Designing a minibinder against a DUF536 domain-containing protein

The surface this binder covers is mostly helical, a mixture of leucines, isoleucines, valines and phenylalanines with many lysines and arginines among them. It belongs to a DUF536 domain-containing protein from Mammaliicoccus sciuri.

The target sequence, which may be one domain of that protein: MTKLITSATNPSVLDRLHLKHQLEDKEKQISFLDNPINKLNETLDNQQSFALQSNDKIEKLETKLQGVQQIVGILRKRPKNNFKKIIKGFLGNCLENNHQI

The starting design, a helical minibinder of 86 residues: DDELEALFAEFENAGDNRRAQARAVLAILSVHFARSLPSTDRELDRLRDRAARFLADAEDDDSIIEGLIKFLERLQRFLRERRAAQ

The two are predicted to dock like this:
Amino acid sequence: MTKLITSATNPSVLDRLHLKHQLEDKEKQISFLDNPINKLNETLDNQQSFALQSNDKIEKLETKLQGVQQIVGILRKRPKNNFKKIIKGFLGNCLENNHQI
Amino acid sequence: DDELEALFAEFENAGDNRRAQARAVLAILSVHFARSLPSTDRELDRLRDRAARFLADAEDDDSIIEGLIKFLERLQRFLRERRAAQ
Repeated sequence: MTKLITSATNPSVLDRLHLKHQLEDKEKQISFLDNPINKLNETLDNQQSFALQSNDKIEKLETKLQGVQQIVGILRKRPKNNFKKIIKGFLGNCLENNHQI
Repeated sequence: DDELEALFAEFENAGDNRRAQARAVLAILSVHFARSLPSTDRELDRLRDRAARFLADAEDDDSIIEGLIKFLERLQRFLRERRAAQ
């Protein structure tokens, strides 16, 4: 709400007032752009972190399941009283990286 | 993490009931992998539901164990496919 009061008849004074107005407008433009740019960078960083975290979780889970063929062979041959123990061991290995669960 | 703890208790409380043990294992793995994925995944739901139906229809312990083995193999393939799609 700043009003420019032009009272000078000197062209040099009018030029300075015009330049000051242009500078103020440019400062406003920069301020408007800085805030959205910073928020966009934050959003991009968050998306990248989420994608890396998700891919890492999938890789860890796949690694825990690589022994499925070995476990299949054990399960097909096992005595009945060992099933629960074998499955507990397998579940423990699968969940090891999330042991706080 | 009361959900996973309750499911582990269900597995222990199943005693020697092979169907109850396998259902608990299926539930534990389904919850664990659903939490580890970036979003709800309908193919994971289909794998779980297919395995649950097989376990419900199984007539003996060998069929129950085979059903669990098949679920594990499909889950591993599913995870490999999701990783390859990244």

Every structure and every effect on binding here comes from a model's prediction, and none is measured. Each step makes mutations in the binder and compares the result with the best design so far, called the reference. We begin with the starting design in that role.

Q: Suppose L75F is present. Does that make a poorer binder?

A: Yes, a poorer one is predicted. The binder's Leu75, on helix 4, rests against the target's Leu65. The variant cannot be placed reliably, so we can only infer that a rigid aromatic ring is too bulky here.

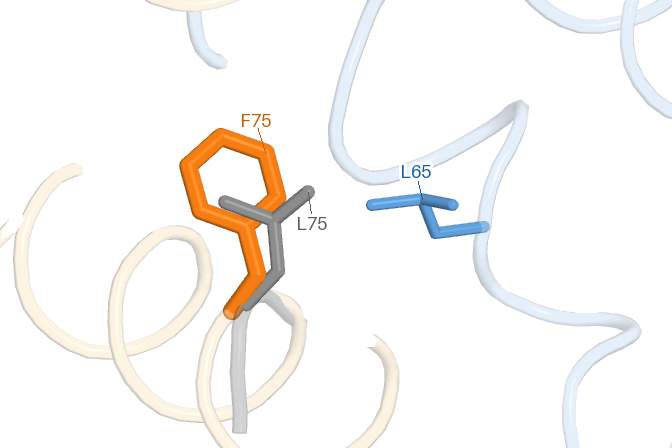
L75F overlaid on the reference pose beside target Leu65, with the old side chain gray, the new one orange and target residues blue. These views use one predicted model apiece and draw its polar contacts as dashes; the text follows the consensus of the predictions, so the two can differ.

Q: Does the variant with E12Q and L72K bind more tightly than the reference?

A: No, predicted binding is weaker. The binder's Glu12 forms salt bridges with target Lys84 and Lys88, while its Leu72 touches target Phe90. One mutation removes a charge and the other puts a charge at a nonpolar contact. Either could hurt, and there is no dependable pose to consult.

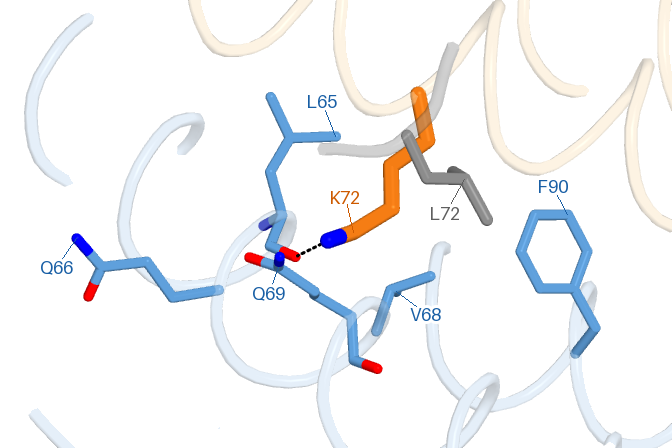
L72K with target Leu65, Val68, Gln69 and Phe90.

Q: Is binding better after F11E and V25S, or not?

A: It is computed to be worse, and the pose is uncertain. The binder's Phe11 lies against target Lys84, Ile87 and Lys88, and its Val25 against Ile87 and Leu91. Making both polar probably uncovers this hydrophobic patch, a loss that a glutamate near lysines seems unable to repay.

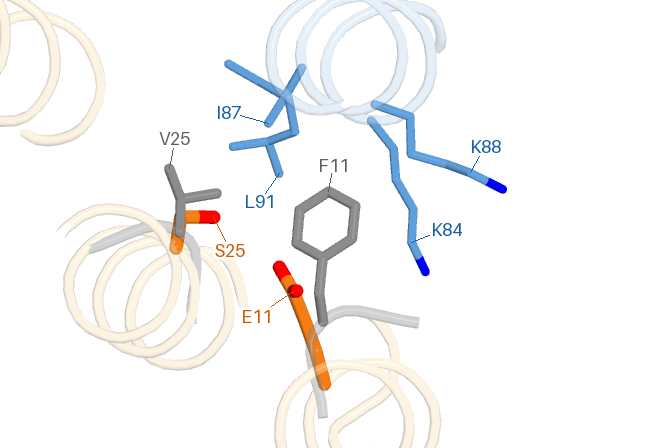
F11E and V25S overlaid on the reference pose, with target Lys84, Ile87, Lys88 and Leu91.

Q: Suppose we swap in L72R and Q76Y. Is that an upgrade?

A: No, a predicted downgrade. Binder position 72 again takes a charge where it met target Phe90. The binder also loses Gln76, which hydrogen-bonds to the backbone of target Leu65 and touches Val68. The new side chains cannot be located with confidence, and the blame stays undivided.

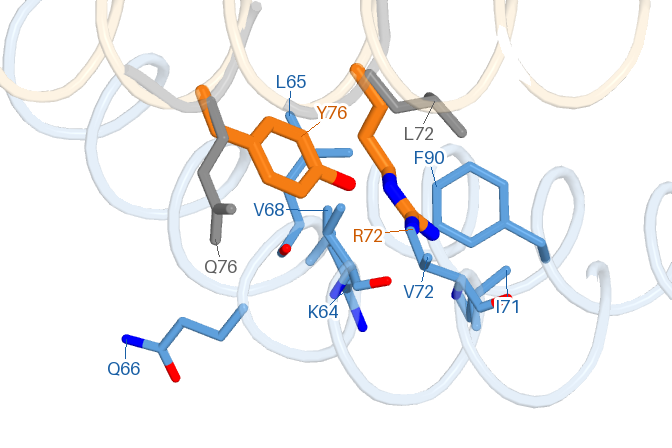
L72R and Q76Y overlaid on the reference pose, with target Leu65, Val68, Val72 and Phe90.

Q: Are G15R and L72M together deleterious to binding?

A: Yes, severely so in the prediction. The binder's Gly15 sits in a loop grazing target Lys84, where arginine might bring repulsion or strain the turn. Methionine keeps binder position 72 nonpolar but changes its shape. With no trustworthy pose, the size of the loss goes unexplained.

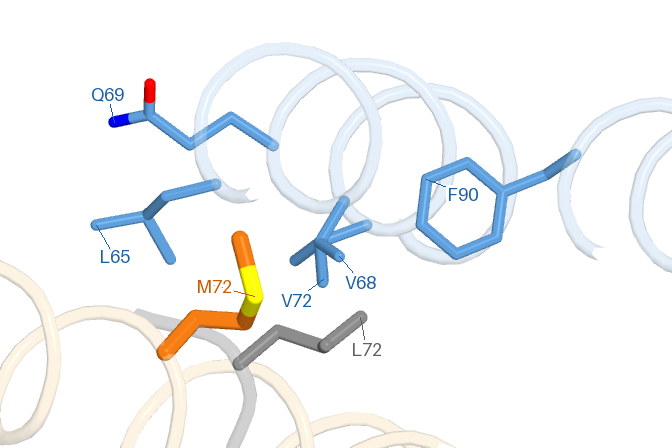
L72M with target Leu65, Val68, Val72 and Phe90.

Q: With R18P and Q76E in place, would this be a poorer binder?

A: Yes, it is expected to be poorer, and it finds no convincing pose. The binder's Arg18, on helix 2, hydrogen-bonds to the backbone of target Lys80 and leans on Phe83. Proline cannot donate that bond, and a charged glutamate at binder position 76 likewise has no side-chain donor for the target's backbone.

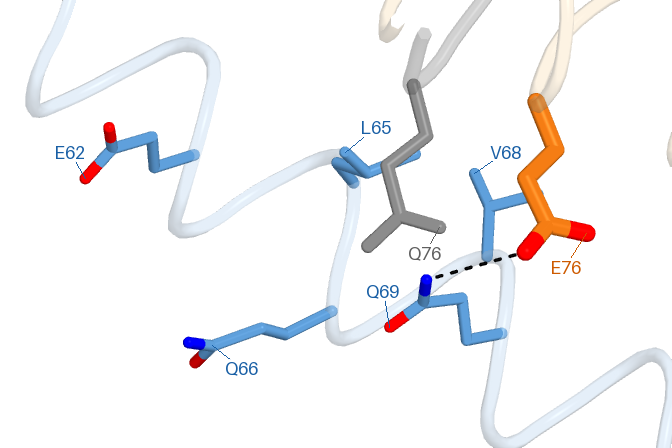
Q76E with target Glu62, Leu65, Val68 and Gln69.

Q: Do Q21F and L37M give tighter binding than the reference?

A: No, modelled binding is weaker. The binder's Gln21 meets target Phe83, and its loop residue Leu37 meets target Ile58. Both replacements are hydrophobic, as are those partners, so shape may be the trouble. The variant's placement is too doubtful to tell.

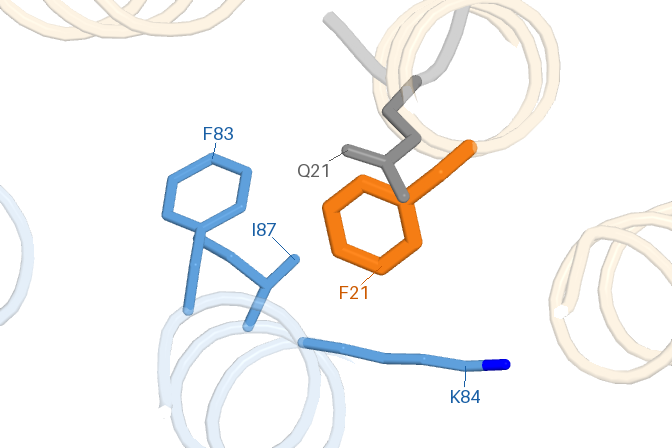
Q21F with target Phe83, Lys84 and Ile87.

Q: After E12D and L29F, is binding better or not?

A: Not better; the prediction is worse, with no reliable pose. Aspartate keeps the charge of the binder's Glu12 but has less reach toward target Lys84 and Lys88. Phenylalanine adds bulk where the binder's Leu29 meets target Leu91. Crowding is plausible, though this step isolates neither mutation.

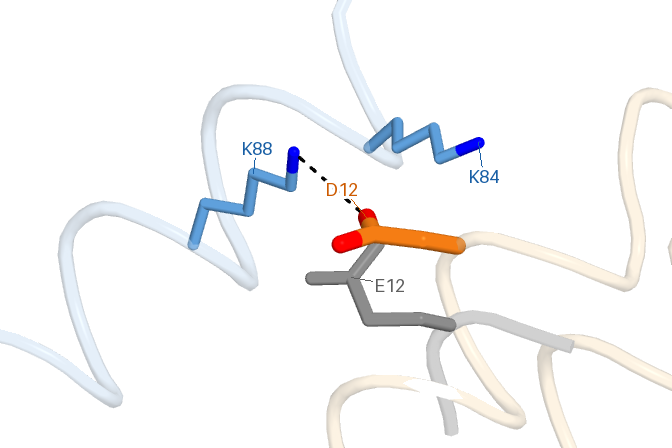
E12D with target Lys84 and Lys88.

Q: Would swapping in L29M and Q86R be an upgrade?

A: No, the model calls it a wash. The binder's Met29 contacts target Phe90 where leucine contacted Leu91, and its Val25 loses target Ile87. The binder's last residue only brushes target Asn55, before and after. One nonpolar contact seems to stand in for another, and the reference stays.

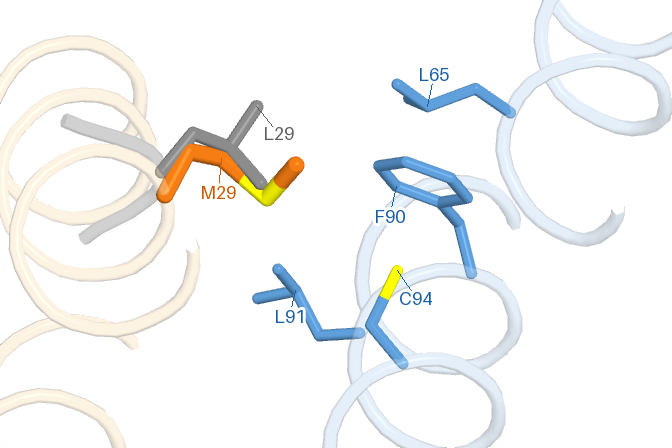
L29M with target Leu65, Phe90, Leu91 and Cys94.

Q: Is V25L deleterious to binding?

A: No, it is predicted to be neutral. Leucine on binder helix 2 covers the same target residues as valine, Ile87 and Leu91. Contacts appear elsewhere, including binder Leu72 with target Val68 and Val72, but extra contacts need not mean a better design. The mutation is not kept.

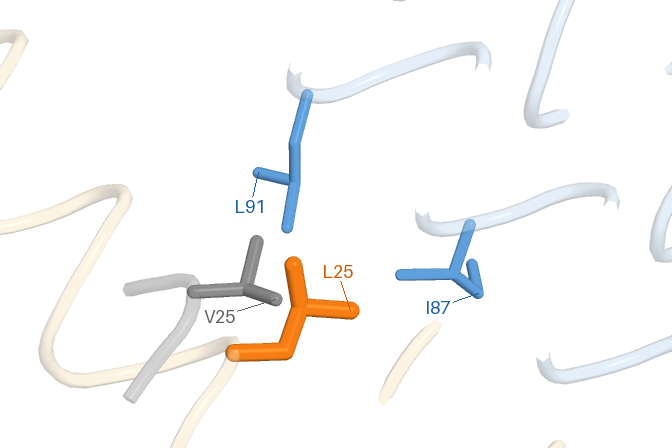
V25L with target Ile87 and Leu91.

Q: Suppose the binder carries R18Y and L75T. Is it poorer for them?

A: No, it is computed to be about as good, so the reference stands. The binder's Tyr18 gives up the hydrogen bond to target Lys80 but stays against Phe83, and its Thr75 scarcely reaches target Leu65. Apparently neither lost interaction is essential, and position 75 may tolerate shrinking better than growing.

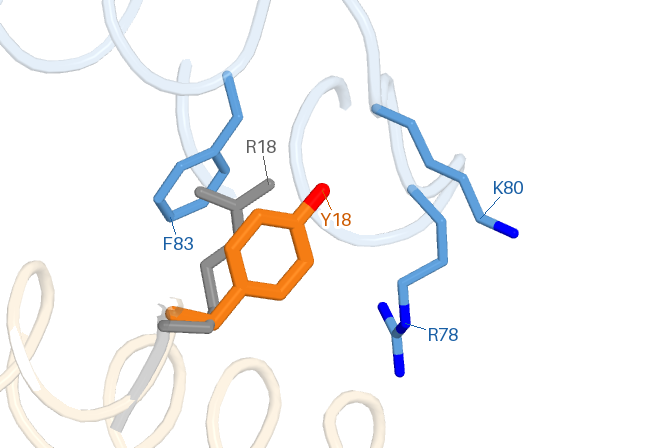
R18Y with target Arg78, Lys80 and Phe83.

Q: Does the R83I variant bind more tightly than the reference?

A: Yes, it is predicted to bind far more tightly, and it becomes the reference. Arg83, on binder helix 4, forms salt bridges with target Glu59 and Glu62. Isoleucine instead nestles against target Leu61, Glu62 and Leu65, and binder Leu72 gains target Val68. Exposed salt bridges compete with water, so covering those leucines is probably worth more.

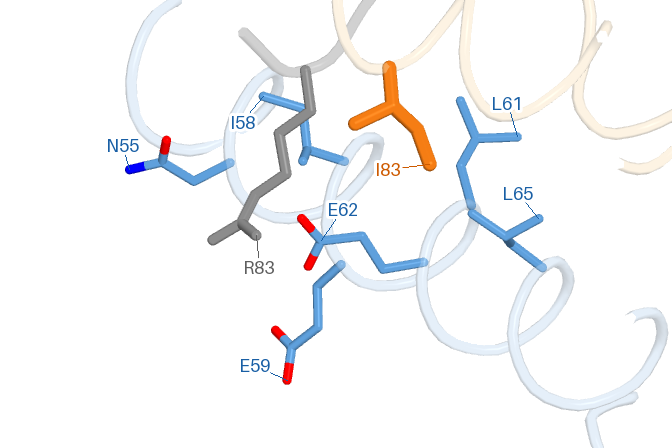
R83I with target Glu59, Leu61, Glu62 and Leu65.

Q: Is binding better after F11W and H32K, or not?

A: Not better; predicted binding is essentially unchanged, and neither is kept. The binder's Trp11 retains the contacts of phenylalanine and adds target Leu91. Its Lys32 holds target Leu95 but loses Lys64 and Cys94, while its Glu12 loses its bonds to target Lys84. Gains and losses may cancel.

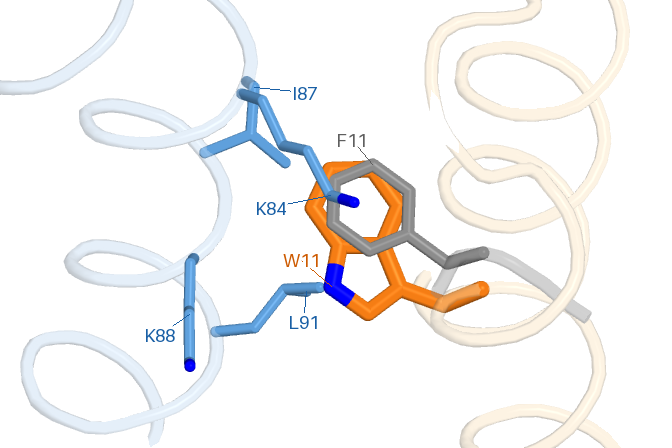
F11W with target Lys84, Ile87, Lys88 and Leu91.

Q: Suppose someone puts in L72W and Q76L. Is that an upgrade?

A: No, a large predicted downgrade. In the current reference, binder Leu72 sits among target Val68, Ile71 and Val72, and binder Gln76 touches target Leu65 and Gln69. Tryptophan may overfill its site, but with paired mutations and no credible pose, that remains a guess.

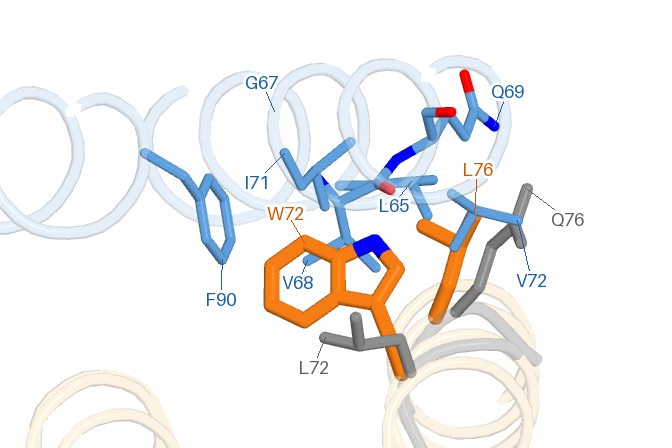
L72W and Q76L overlaid on the reference pose, with target Leu65, Val68, Gln69, Ile71 and Val72.

Q: Is D62L deleterious?

A: Yes, strongly deleterious in the model. Asp62, on binder helix 4, forms a salt bridge with Lys80 in a target loop. Leucine still touches that lysine but cannot answer its charge. Unlike the bridges given up in R83I, this pairing appears valuable, perhaps because the loop is basic and offers little hydrophobic surface in exchange.

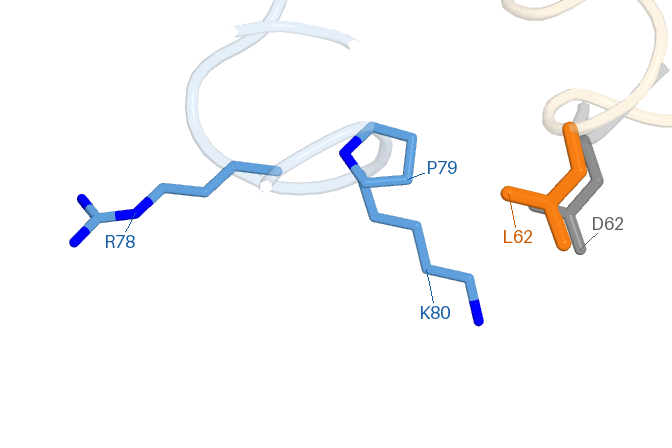
D62L with target Arg78, Pro79 and Lys80.

Q: If R18I and F33I are present, does the binder become poorer?

A: Yes, poorer by prediction. The binder's Ile18 keeps target Phe83 without the hydrogen bond to Lys80, and its Ile33 keeps target Lys64 without Val68. Binder Leu29 also loses target Leu91. Since the variant with R18Y tolerates losing that same bond, thinner packing is the likelier cause, though neither mutation is tested alone.

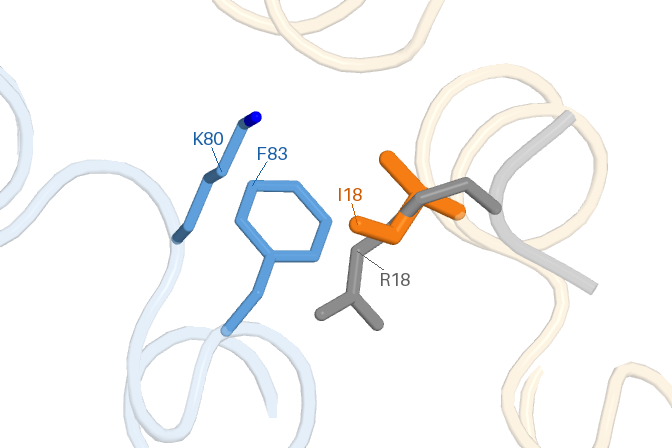
R18I with target Lys80 and Phe83.

Q: Does the variant with F8M and Q21I hold the target more tightly than the reference?

A: Yes, modelled binding is tighter, and both mutations are carried forward. Where binder Gln21 now touches only target Lys84, isoleucine reaches Phe83 and Ile87 too. Binder Met8 makes only glancing contact with target Leu91 and Leu95, which phenylalanine covered, but the binder's Phe11 and Ile28 pick them up. The gain plausibly reflects better hydrophobic fit, and the credit belongs to the pair.

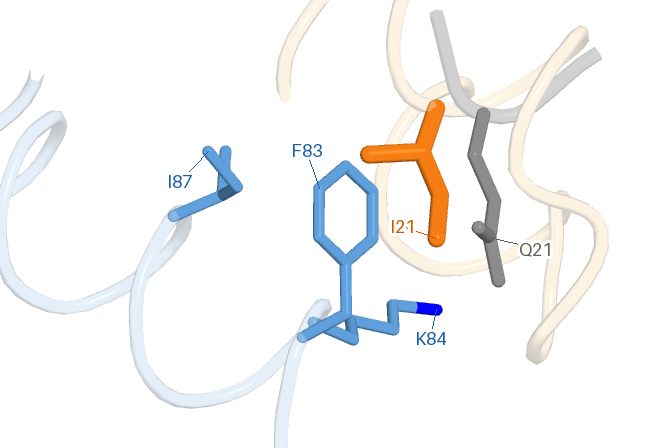
Q21I with target Phe83, Lys84 and Ile87.

Q: Does E12T leave binding better, or not?

A: Not better; it is computed to be about the same, so glutamate stays. The binder's Thr12 retains a backbone hydrogen bond with target Lys84 and drops the salt bridge to Lys88. That bridge seems dispensable, which casts some suspicion on L72K and L29F, the earlier partners of E12Q and E12D.

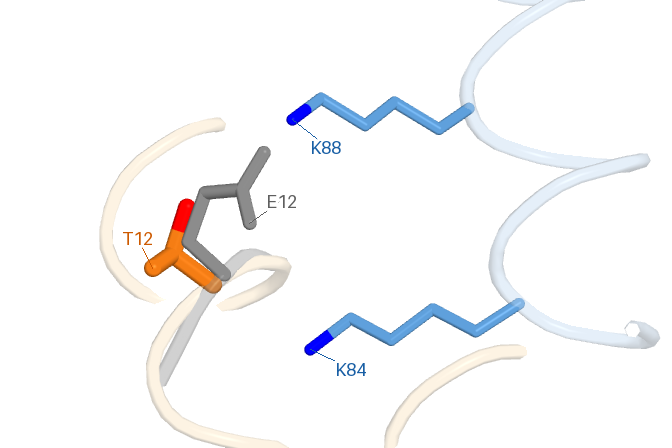
E12T with target Lys84 and Lys88.

Q: Suppose we swap in S36M and Q76A. Is that an upgrade?

A: Yes, a predicted upgrade, and both join the reference. Binder Ser36 hardly reaches target Leu61, whereas methionine lies against Leu61 and Lys64 and makes a backbone hydrogen bond with Lys57. Binder Ala76 surrenders the hydrogen bond to target Leu65 and most contact with Leu65, Val68 and Gln69. The new packing may outweigh this, or the smaller residue may let the helices settle.

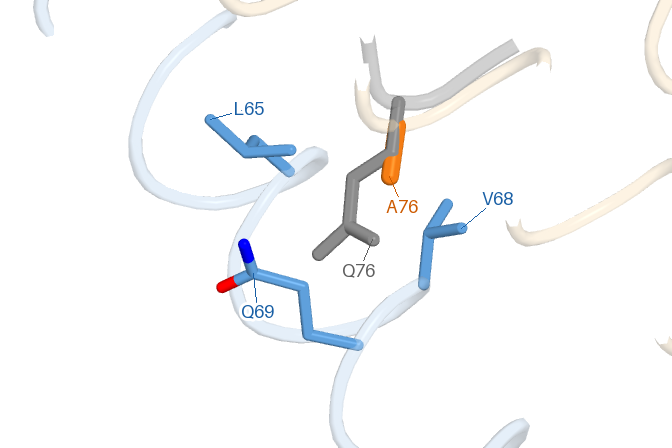
Q76A with target Leu65, Val68 and Gln69.

That design is the best overall. It carries F8M, Q21I, S36M, Q76A and R83I, has a confidently modelled interface, and is predicted to bind far better than the start.

Its sequence: DDELEALMAEFENAGDNRRAIARAVLAILSVHFARMLPSTDRELDRLRDRAARFLADAEDDDSIIEGLIKFLERLARFLRERIAAQ

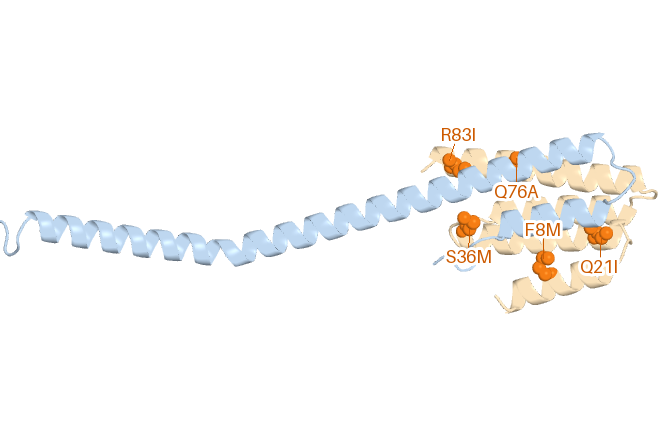
The whole final complex, with the target pale blue, the binder pale orange and side chains that differ from the start as orange spheres.

So what does this target want from a binder? The predictions favor hydrophobic cover along its helices. The binder's Ile83, the clearest single gain, joins its Phe33, Met36 and Leu79 around target Leu61 and Leu65. Binder Ile69 and Leu72 cover target Val68, Val72 and Leu75. An aromatic residue at binder position 11, together with Met8, Ile21, Ile28 and Leu29, covers the target from Phe83 to Leu95.

The predictions also favor an acid at binder position 62, facing the target's basic loop, where it pairs with Lys80 or, in the final model, Arg78. Charge seems less necessary at binder positions 12 and 18. The things to avoid are replacing that acid with leucine and putting a bulky ring at binder position 75. On the weaker evidence of paired mutations, the predictions also favor keeping binder positions 11 and 25 nonpolar and leaving Leu72 alone, since every variant that replaces it fares worse.